User: The target is the transcription regulator TrmB N-terminal domain-containing protein from Thermoplasmata.

Target sequence: MFTWIFGENPFVKVLDFMTDHLDYDYSVSDIAEYSEVSRPSVYRVLPALLEKGIIAKTREVGNSTMYKLDTGNSVVRQMLKFDFELSRLIAESEKVPQATVQKTSAKKNARPQTRHSGVATFS

Starting nanobody, numbered sequentially: QVQLVESGGGLVQAGGSLRLSCAASGFTSWPNSYYWYRQAPGKEREWVAAIMEVLKTSEYADSVKGRFTISRDNAKNTVYLQMNSLKPEDTAVYYCYVFVGRQYWGQGTQVTVSA

The predicted pose of the binder on its target:
């Protein structure tokens, strides 16, 4: 949702991924792959998100630190409420489309340049 | 691939009940919010109900409040719409909707309520 309104820069793409994927924590490599942002860009973005309390470290797995959206943070909860209301308004502004789920690429459940929308292996 | 599949529609007499299901598959992570919409013949699509798991909130259109209940089964990644005290005015195609990066709509399930 946030990329729809704020654009496709690395900060917004990482934020949008984390707000769309609340069930799990993720490594830097996961975040980079799923948000379609380079690892160096993720390392530049994460400190600001951590400082604002939007994400939190959850655990260490081997040499990887895991991160998750902090849904206990009041700013995060307002962001999620905004996303919820905007998603509804967008749905209400459109006529019933032809039954067009945009074709996924030949990459099978690969992320398009938009958000990943399922629990699929990315490779 | 991402899919939303509705089921549970049918023909029911006024005052009856139906439970619709929306099974989600192929998402990287389960959508936080699910929406039910409906469209009657010759009418605009209208919002019916929504659920946001993280905020533990459910919201309803005034026309269905008190009669319909939305719920989620995280283990099955399925959202339900329990429809009680059905009226002929509830006759429509019901759609499941999520927005995760983009809009995703199910194909819809027909609900017909006879007088």
């Amino acid at each position: 949702m946030f990329t729809w309104i704020f654009g496709e820069n690395p900060f917004v793409k990482v934020l949008d991924f984390m707000t769309d994927h609340l069930d799990y924590d993720y490594s830097v490599s996961d975040i980079a792959e799923y948000s379609e942002v380079s690892r160096p860009s993720v390392y530049r973005v994460l400190p600001a998100l951590l400082e604002k309390g939007i994400i939190a470290k959850t655990r260490e797995v081997g040499n990887s630190t895991m991160y998750k959206l902090d849904t206990g943070n009041s700013v995060v909860r307002q962001m999620l409420k905004f996303d919820f209301e905007l998603s509804r308004l967008i749905a209400e502004s459109e006529k019933v489309p032809q039954a067009t789920v945009q074709k996924t690429s030949a990459k099978k459940n690969a992320r398009p340049q938009t958000r990943h929308s399922g629990v699929a292996t990315f490779s | 691939q991402v899919q939303l599949v509705e089921s549970g529609g049918g023909l029911v007499q006024a005052g009856g009940s139906l439970r619709l299901s929306c099974a989600a598959s192929g998402f990287t992570s389960w959508p936080n919010s699910y929406y039910w919409y409906r469209q009657a013949p010759g009418k605009e699509r209208e919002w019916v109900a929504a659920i946001m798991e993280v905020l533990k909130t459910s919201e309803y259109a005034d026309s269905v409040k008190g009669r319909f209940t939305i719920s989620r089964d995280n283990a099955k990644n399925t959202v339900y719409l329990q429809m009680n005290s059905l009226k002929p005015e509830d006759t429509a195609v019901y759609y499941c909707y999520v927005f995760v990066g983009r809009q995703y709509w199910g194909q819809g399930t027909q609900v017909t309520v006879s007088a």

Expert: The structures and effects described here are a model's predictions, plausible but untested by experiment.

User: What does mutating the nanobody's Val100 to Arg, in CDR3, do?

Expert: Predicted affinity is higher. Valine only rests against target Asp20, whereas arginine adds a salt bridge and a hydrogen bond to its backbone. That charge pairing probably outweighs the polar contacts lost at binder Trp30, Glu59 and Gly101 as the nanobody repositions. This mutant becomes the reference.

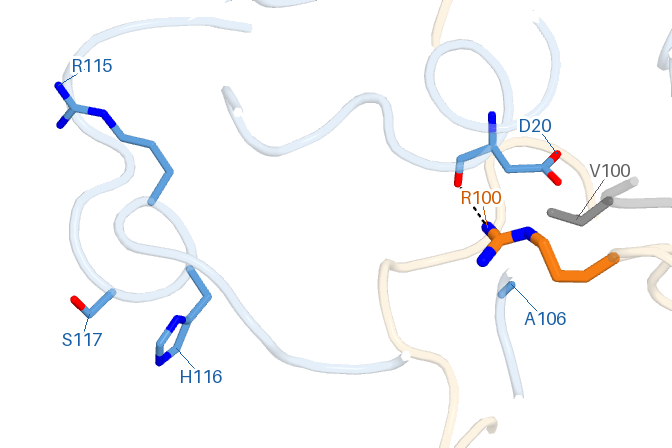
Val100 to Arg near target Asp20, with the old side chain gray, the new one orange and target residues blue. Each close-up shows one of several predicted models, with close polar atoms joined by dashes; only those that persist from model to model count as bonds in the text.

User: What about Leu55 to Ile, Glu59 to Leu, Phe99 to Pro and Gly101 to Leu together?

Expert: This mutant is predicted to bind much more weakly, so the reference stands. Ile55 and Leu59 make hydrophobic contacts, but Pro99 loses phenylalanine's hold on target Met1 and Ile90. The pose changes, and binder Tyr97 lets go of target Ser87. No single mutation can be blamed.

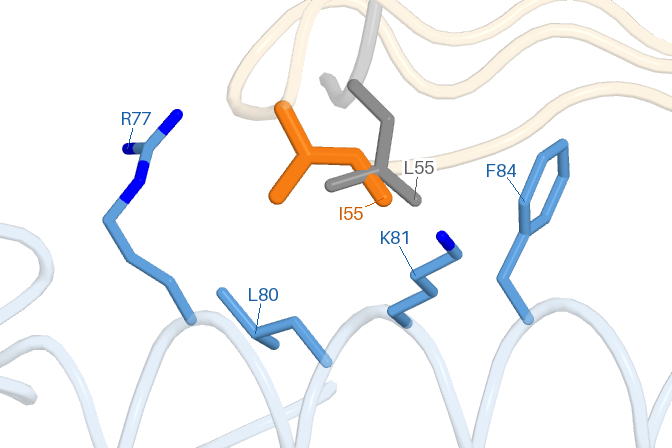
Leu55 to Ile, with target Arg77, Leu80, Lys81 and Phe84.

User: And Thr28 to Pro, in CDR1?

Expert: It is predicted to be harmless, with no gain, and is not kept. Proline gives up threonine's hydrogen bond to target His21, suggesting that this bond contributes little.

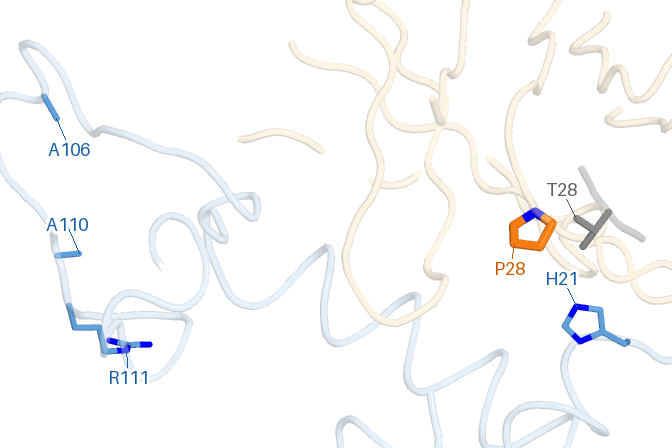
Thr28 to Pro, with target His21 and Ala110.

User: Suppose we combine Leu55 to Met, Glu59 to Tyr, Tyr97 to His and Tyr104 to Phe?

Expert: The combination is computed to be highly unfavorable and is dropped. In the reference, Leu55 lies against target Arg77 and Lys81, and Tyr97 against target Ser87 and Ala91. The mutant cannot be placed reliably, so contacts cannot explain the loss.

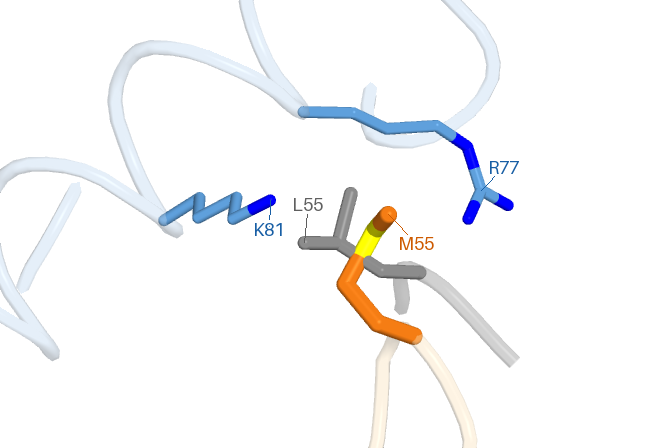
Leu55 to Met, with target Arg77 and Lys81.

User: How does Tyr97 to Gln fare alone?

Expert: Predicted affinity is lower, so tyrosine stays. This CDR3 residue covers helical target residues Ser87 and Ala91 and hydrogen-bonds to the Ser87 backbone. Glutamine merely grazes Ala91, and the displaced nanobody also loses packing on target Ile90. The ring seems to help seat the loop.

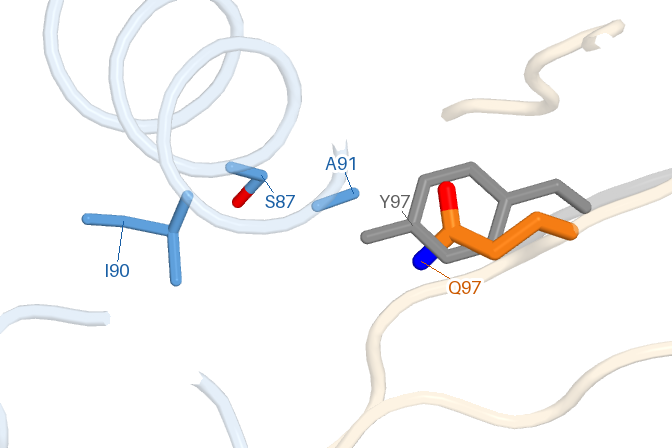
Tyr97 to Gln, with target Ser87, Ile90 and Ala91.

User: What happens with Trp30 to Arg, in CDR1?

Expert: The mutation is predicted to be helpful and joins the reference. Tryptophan hardly reaches target Asp23, while arginine forms a salt bridge with it. This acidic loop apparently suits a long, positive side chain.

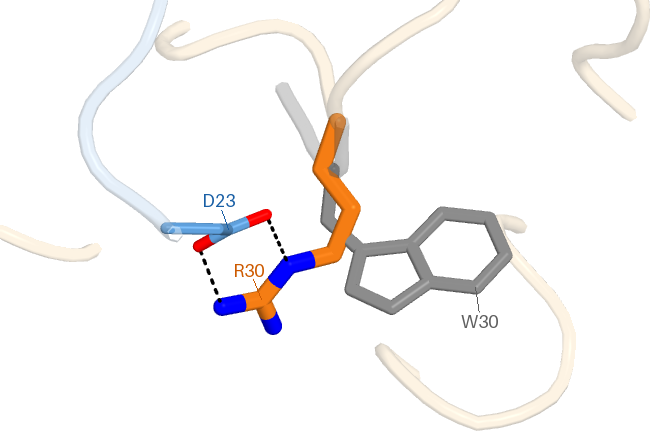
Trp30 to Arg, with target Asp23.

User: Does Thr28 to Pro matter with Arg30 present?

Expert: Predicted affinity is essentially unchanged, and threonine remains. Proline trades the hydrogen bond to target His21 for a backbone one with target Ala110. Binder Ser29 picks up His21, while binder Arg100 loses its bond to the target Asp20 backbone. These exchanges may cancel.

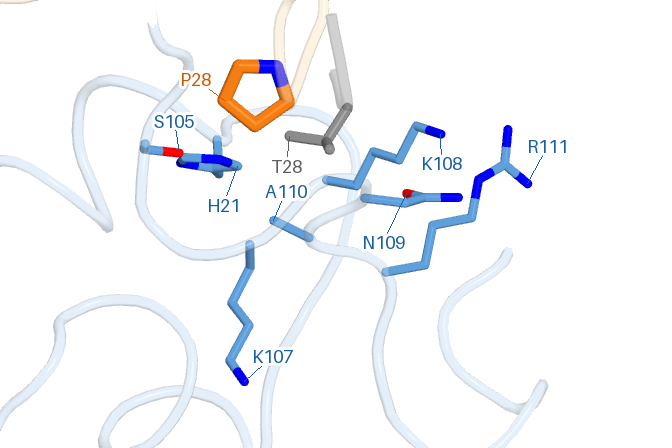
Thr28 to Pro, with target His21, Asn109 and Ala110.

User: What of Asn32 to Tyr, Met52 to Asn, Thr57 to Asn and Phe99 to Tyr?

Expert: This mutant is predicted to bind more tightly, and all four mutations enter the reference. In CDR1, Tyr32 spreads across target Asp20 and Leu22, hydrogen-bonding to the Leu22 backbone where asparagine used that of target Thr19. In CDR2, Asn52 keeps target Phe84 but loses Leu80, and position 57 still only brushes Phe84. Tyr99 retains target Met1, Ser87 and Ile90 but loses Trp4. The pose also moves, and the gain cannot be assigned to one mutation.

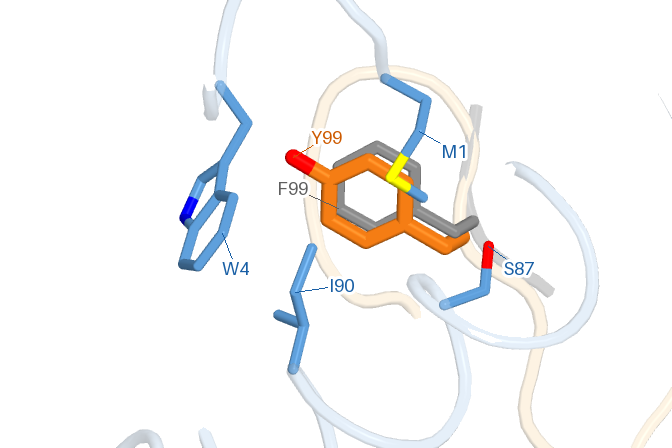
Phe99 to Tyr, with target Met1, Trp4, Ser87 and Ile90.

User: And Tyr97 to Gln in this background?

Expert: It is predicted to be very harmful and is rejected. Glutamine again abandons target Ser87 and scarcely meets Ala91. As the nanobody shifts, its Ser29 and Arg30 lose contacts with the target's Asp20 to Asp23 loop, so Tyr97 may steady distant parts of the interface too.

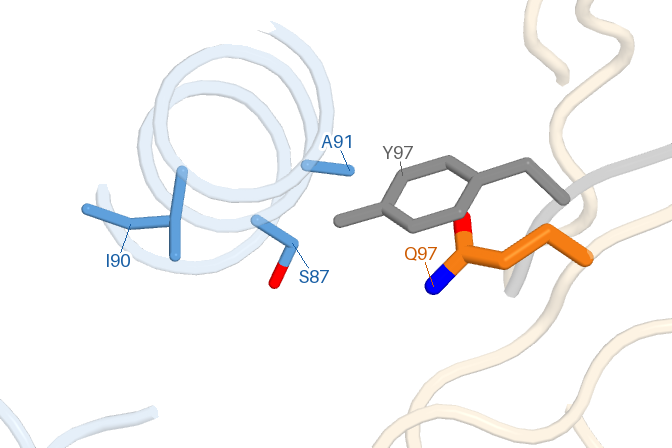
Tyr97 to Gln, beside target Ser87, Ile90 and Ala91.

User: What does Tyr32 to Ile do?

Expert: Predicted affinity falls, and the reference is retained. Isoleucine still touches target Leu22, but lacks tyrosine's hydrogen bond to its backbone and the contact with target Asp20. Binder Arg100 also loses its salt bridge to Asp20. Hydrophobicity alone seems insufficient here.

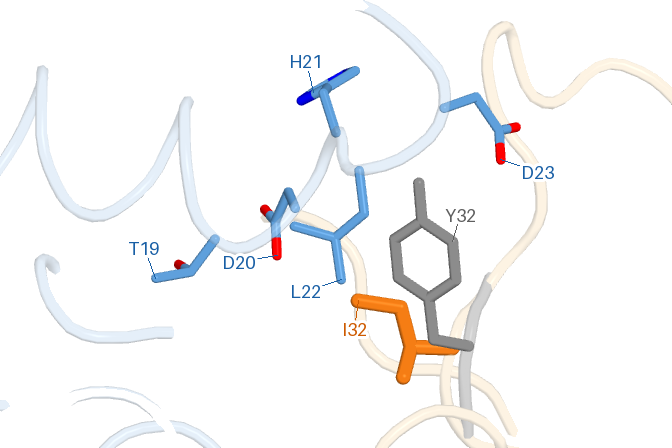
Tyr32 to Ile, with the target loop from Thr19 to Asp23.

User: How about Thr28 to Pro on the current reference?

Expert: It is computed to be neutral and is not adopted. Either residue only skims target Lys108 and Asn109, so there is little to lose.

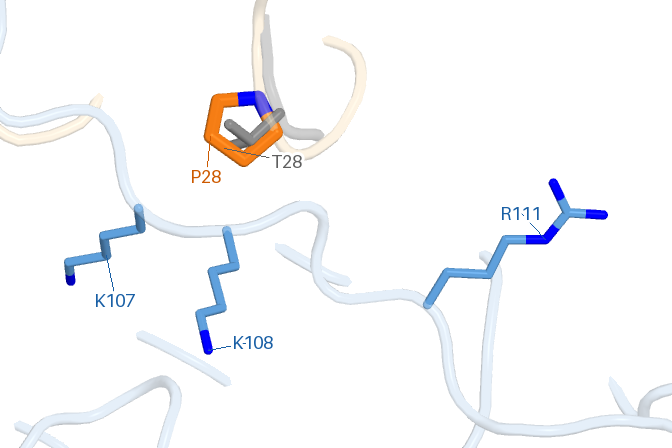
Thr28 to Pro, with target Lys107, Lys108 and Arg111.

User: What if we make Tyr32 to Arg, Val54 to Tyr, Glu59 to Trp and Tyr104 to Arg?

Expert: Predicted affinity is far lower, so none is carried forward. Arg32 pairs with target Asp23 but leaves Asp20 and Leu22. Tyr54 hydrogen-bonds to the target Thr71 backbone yet also leaves Leu22. Trp59 stays on target Phe84, and Arg104 finds no lasting partner. The pose changes, costing binder Tyr37 its hydrogen bond to target Glu92. The individual effects cannot be separated.

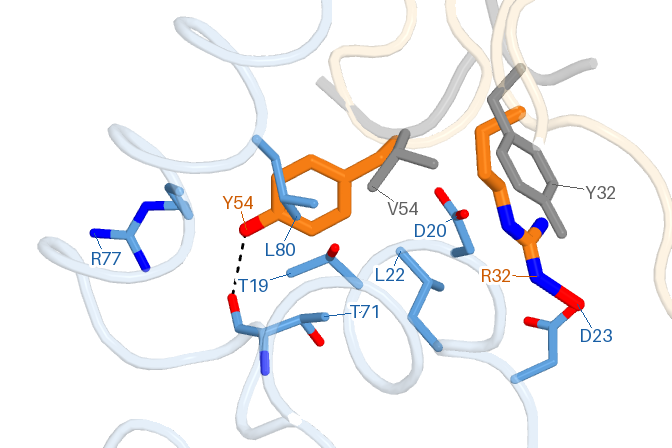
Val54 to Tyr and Tyr32 to Arg, with target Asp20, Leu22, Asp23, Thr71, Arg77 and Leu80.

User: And Leu55 to Arg, in CDR2?

Expert: The mutant is predicted to bind far more weakly, so leucine stays. Leucine nestles among target Arg77, Leu80, Lys81 and Phe84. Arginine would bring positive charge to a partly hydrophobic, already positive patch. That is a plausible cause, though the mutant has no dependable pose to check it against.

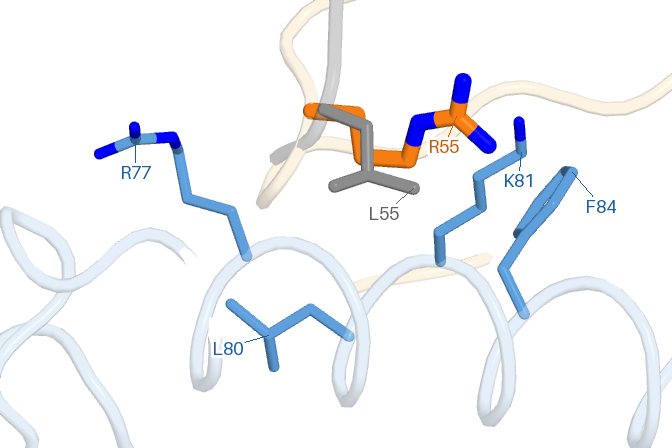
Leu55 to Arg, with target Arg77, Leu80, Lys81 and Phe84.

User: What about Ser29 to Thr, Arg30 to Lys, Ala50 to Val and Leu55 to Val?

Expert: Together they are computed to be strongly unfavorable and are discarded. Though chemically conservative, all alter contact residues: Ser29 hydrogen-bonds to target Asp20 and His21, Arg30 pairs with target Asp23, and Ala50 and Leu55 touch target Phe84. No trustworthy complex emerges, leaving the cause unresolved.

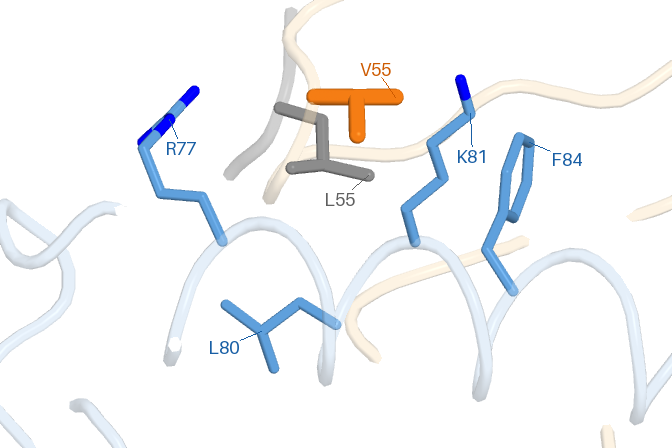
Leu55 to Val, laid onto the reference pose, with target Arg77, Leu80, Lys81 and Phe84.

User: How does Asn52 to Ile turn out?

Expert: It is predicted to be harmful, and asparagine is kept. Both side chains meet target Phe84, but with isoleucine the nanobody moves, its Ser33 leaving Phe84 and its Trp105 leaving target Val96. The branched side chain may fit poorly, although the contacts do not show why.

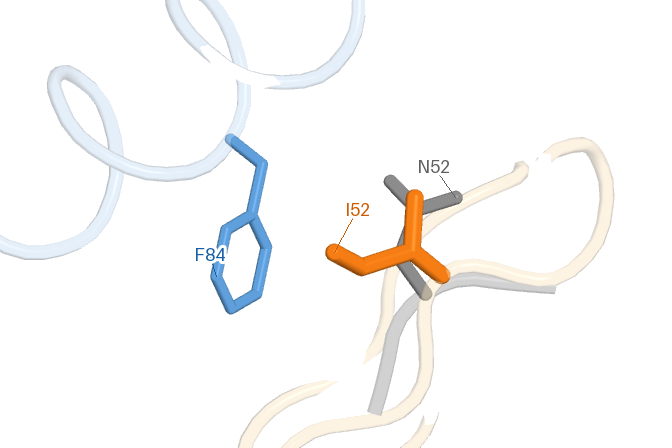
Asn52 to Ile, with target Phe84.

User: And Tyr32 to Arg by itself?

Expert: Predicted affinity is much lower, so the reference holds. Arginine forms salt bridges with target Asp20 and Asp83, contacts target Leu22 and Leu80, and moves the backbone hydrogen bond from Leu22 to Thr19. However, binder Arg100 loses its Asp20 salt bridge, and binder Leu55 leaves target Arg77. Like isoleucine, arginine seems to disrupt an arrangement that tyrosine supports, here perhaps by competing for Asp20.

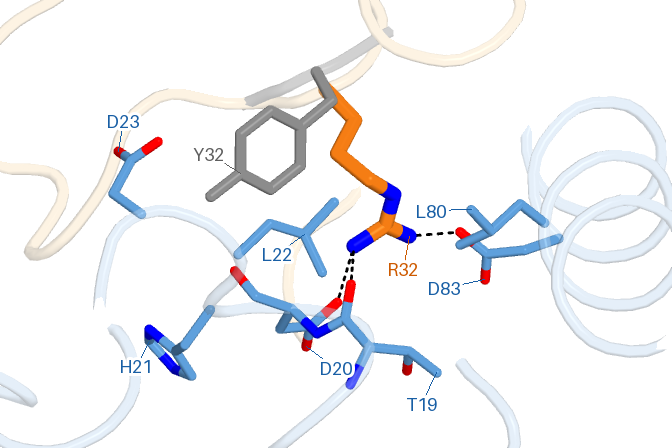
Tyr32 to Arg, with target Thr19, Asp20, Leu22, Leu80 and Asp83.

User: Which design is best overall, and what does this target want?

Expert: The best carries Val100 to Arg, Trp30 to Arg, Asn32 to Tyr, Met52 to Asn, Thr57 to Asn and Phe99 to Tyr. It has a confidently modelled interface and is predicted to bind much more tightly than the starting nanobody.

Its sequence: QVQLVESGGGLVQAGGSLRLSCAASGFTSRPYSYYWYRQAPGKEREWVAAINEVLKNSEYADSVKGRFTISRDNAKNTVYLQMNSLKPEDTAVYYCYVYRGRQYWGQGTQVTVSA

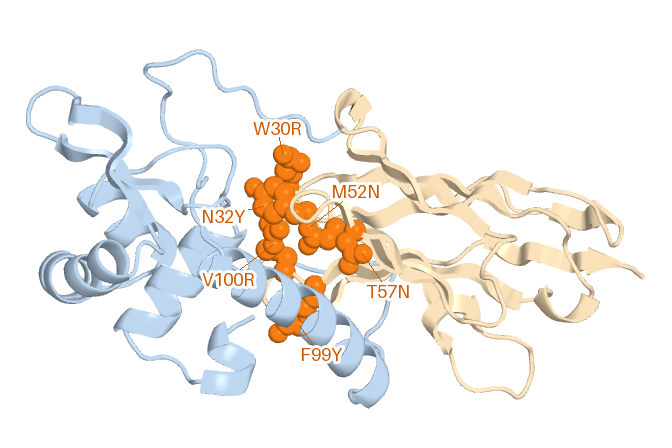
The whole final complex, with the target pale blue, the nanobody pale orange and side chains that differ from the start as orange spheres.

At the target's acidic loop, the predictions favor arginines at binder positions 100 and 30, pairing with Asp20 and Asp23. They also favor binder Tyr32, which both covers target Leu22 and hydrogen-bonds to its backbone.

Along the target helix, they favor binder Tyr97 on Ser87 and Ala91, Leu55 in the patch around Leu80, and Asn52 over isoleucine beside Phe84. Binder Tyr35, Tyr37 and Tyr99 also line this helix, though none was varied alone. Binder position 28 accepts threonine or proline.

The predictions argue against replacing the ring at binder position 97 with glutamine, putting positive charge at 55, or using isoleucine or arginine at 32. A new salt bridge appears worthwhile only when it outweighs the contacts it displaces.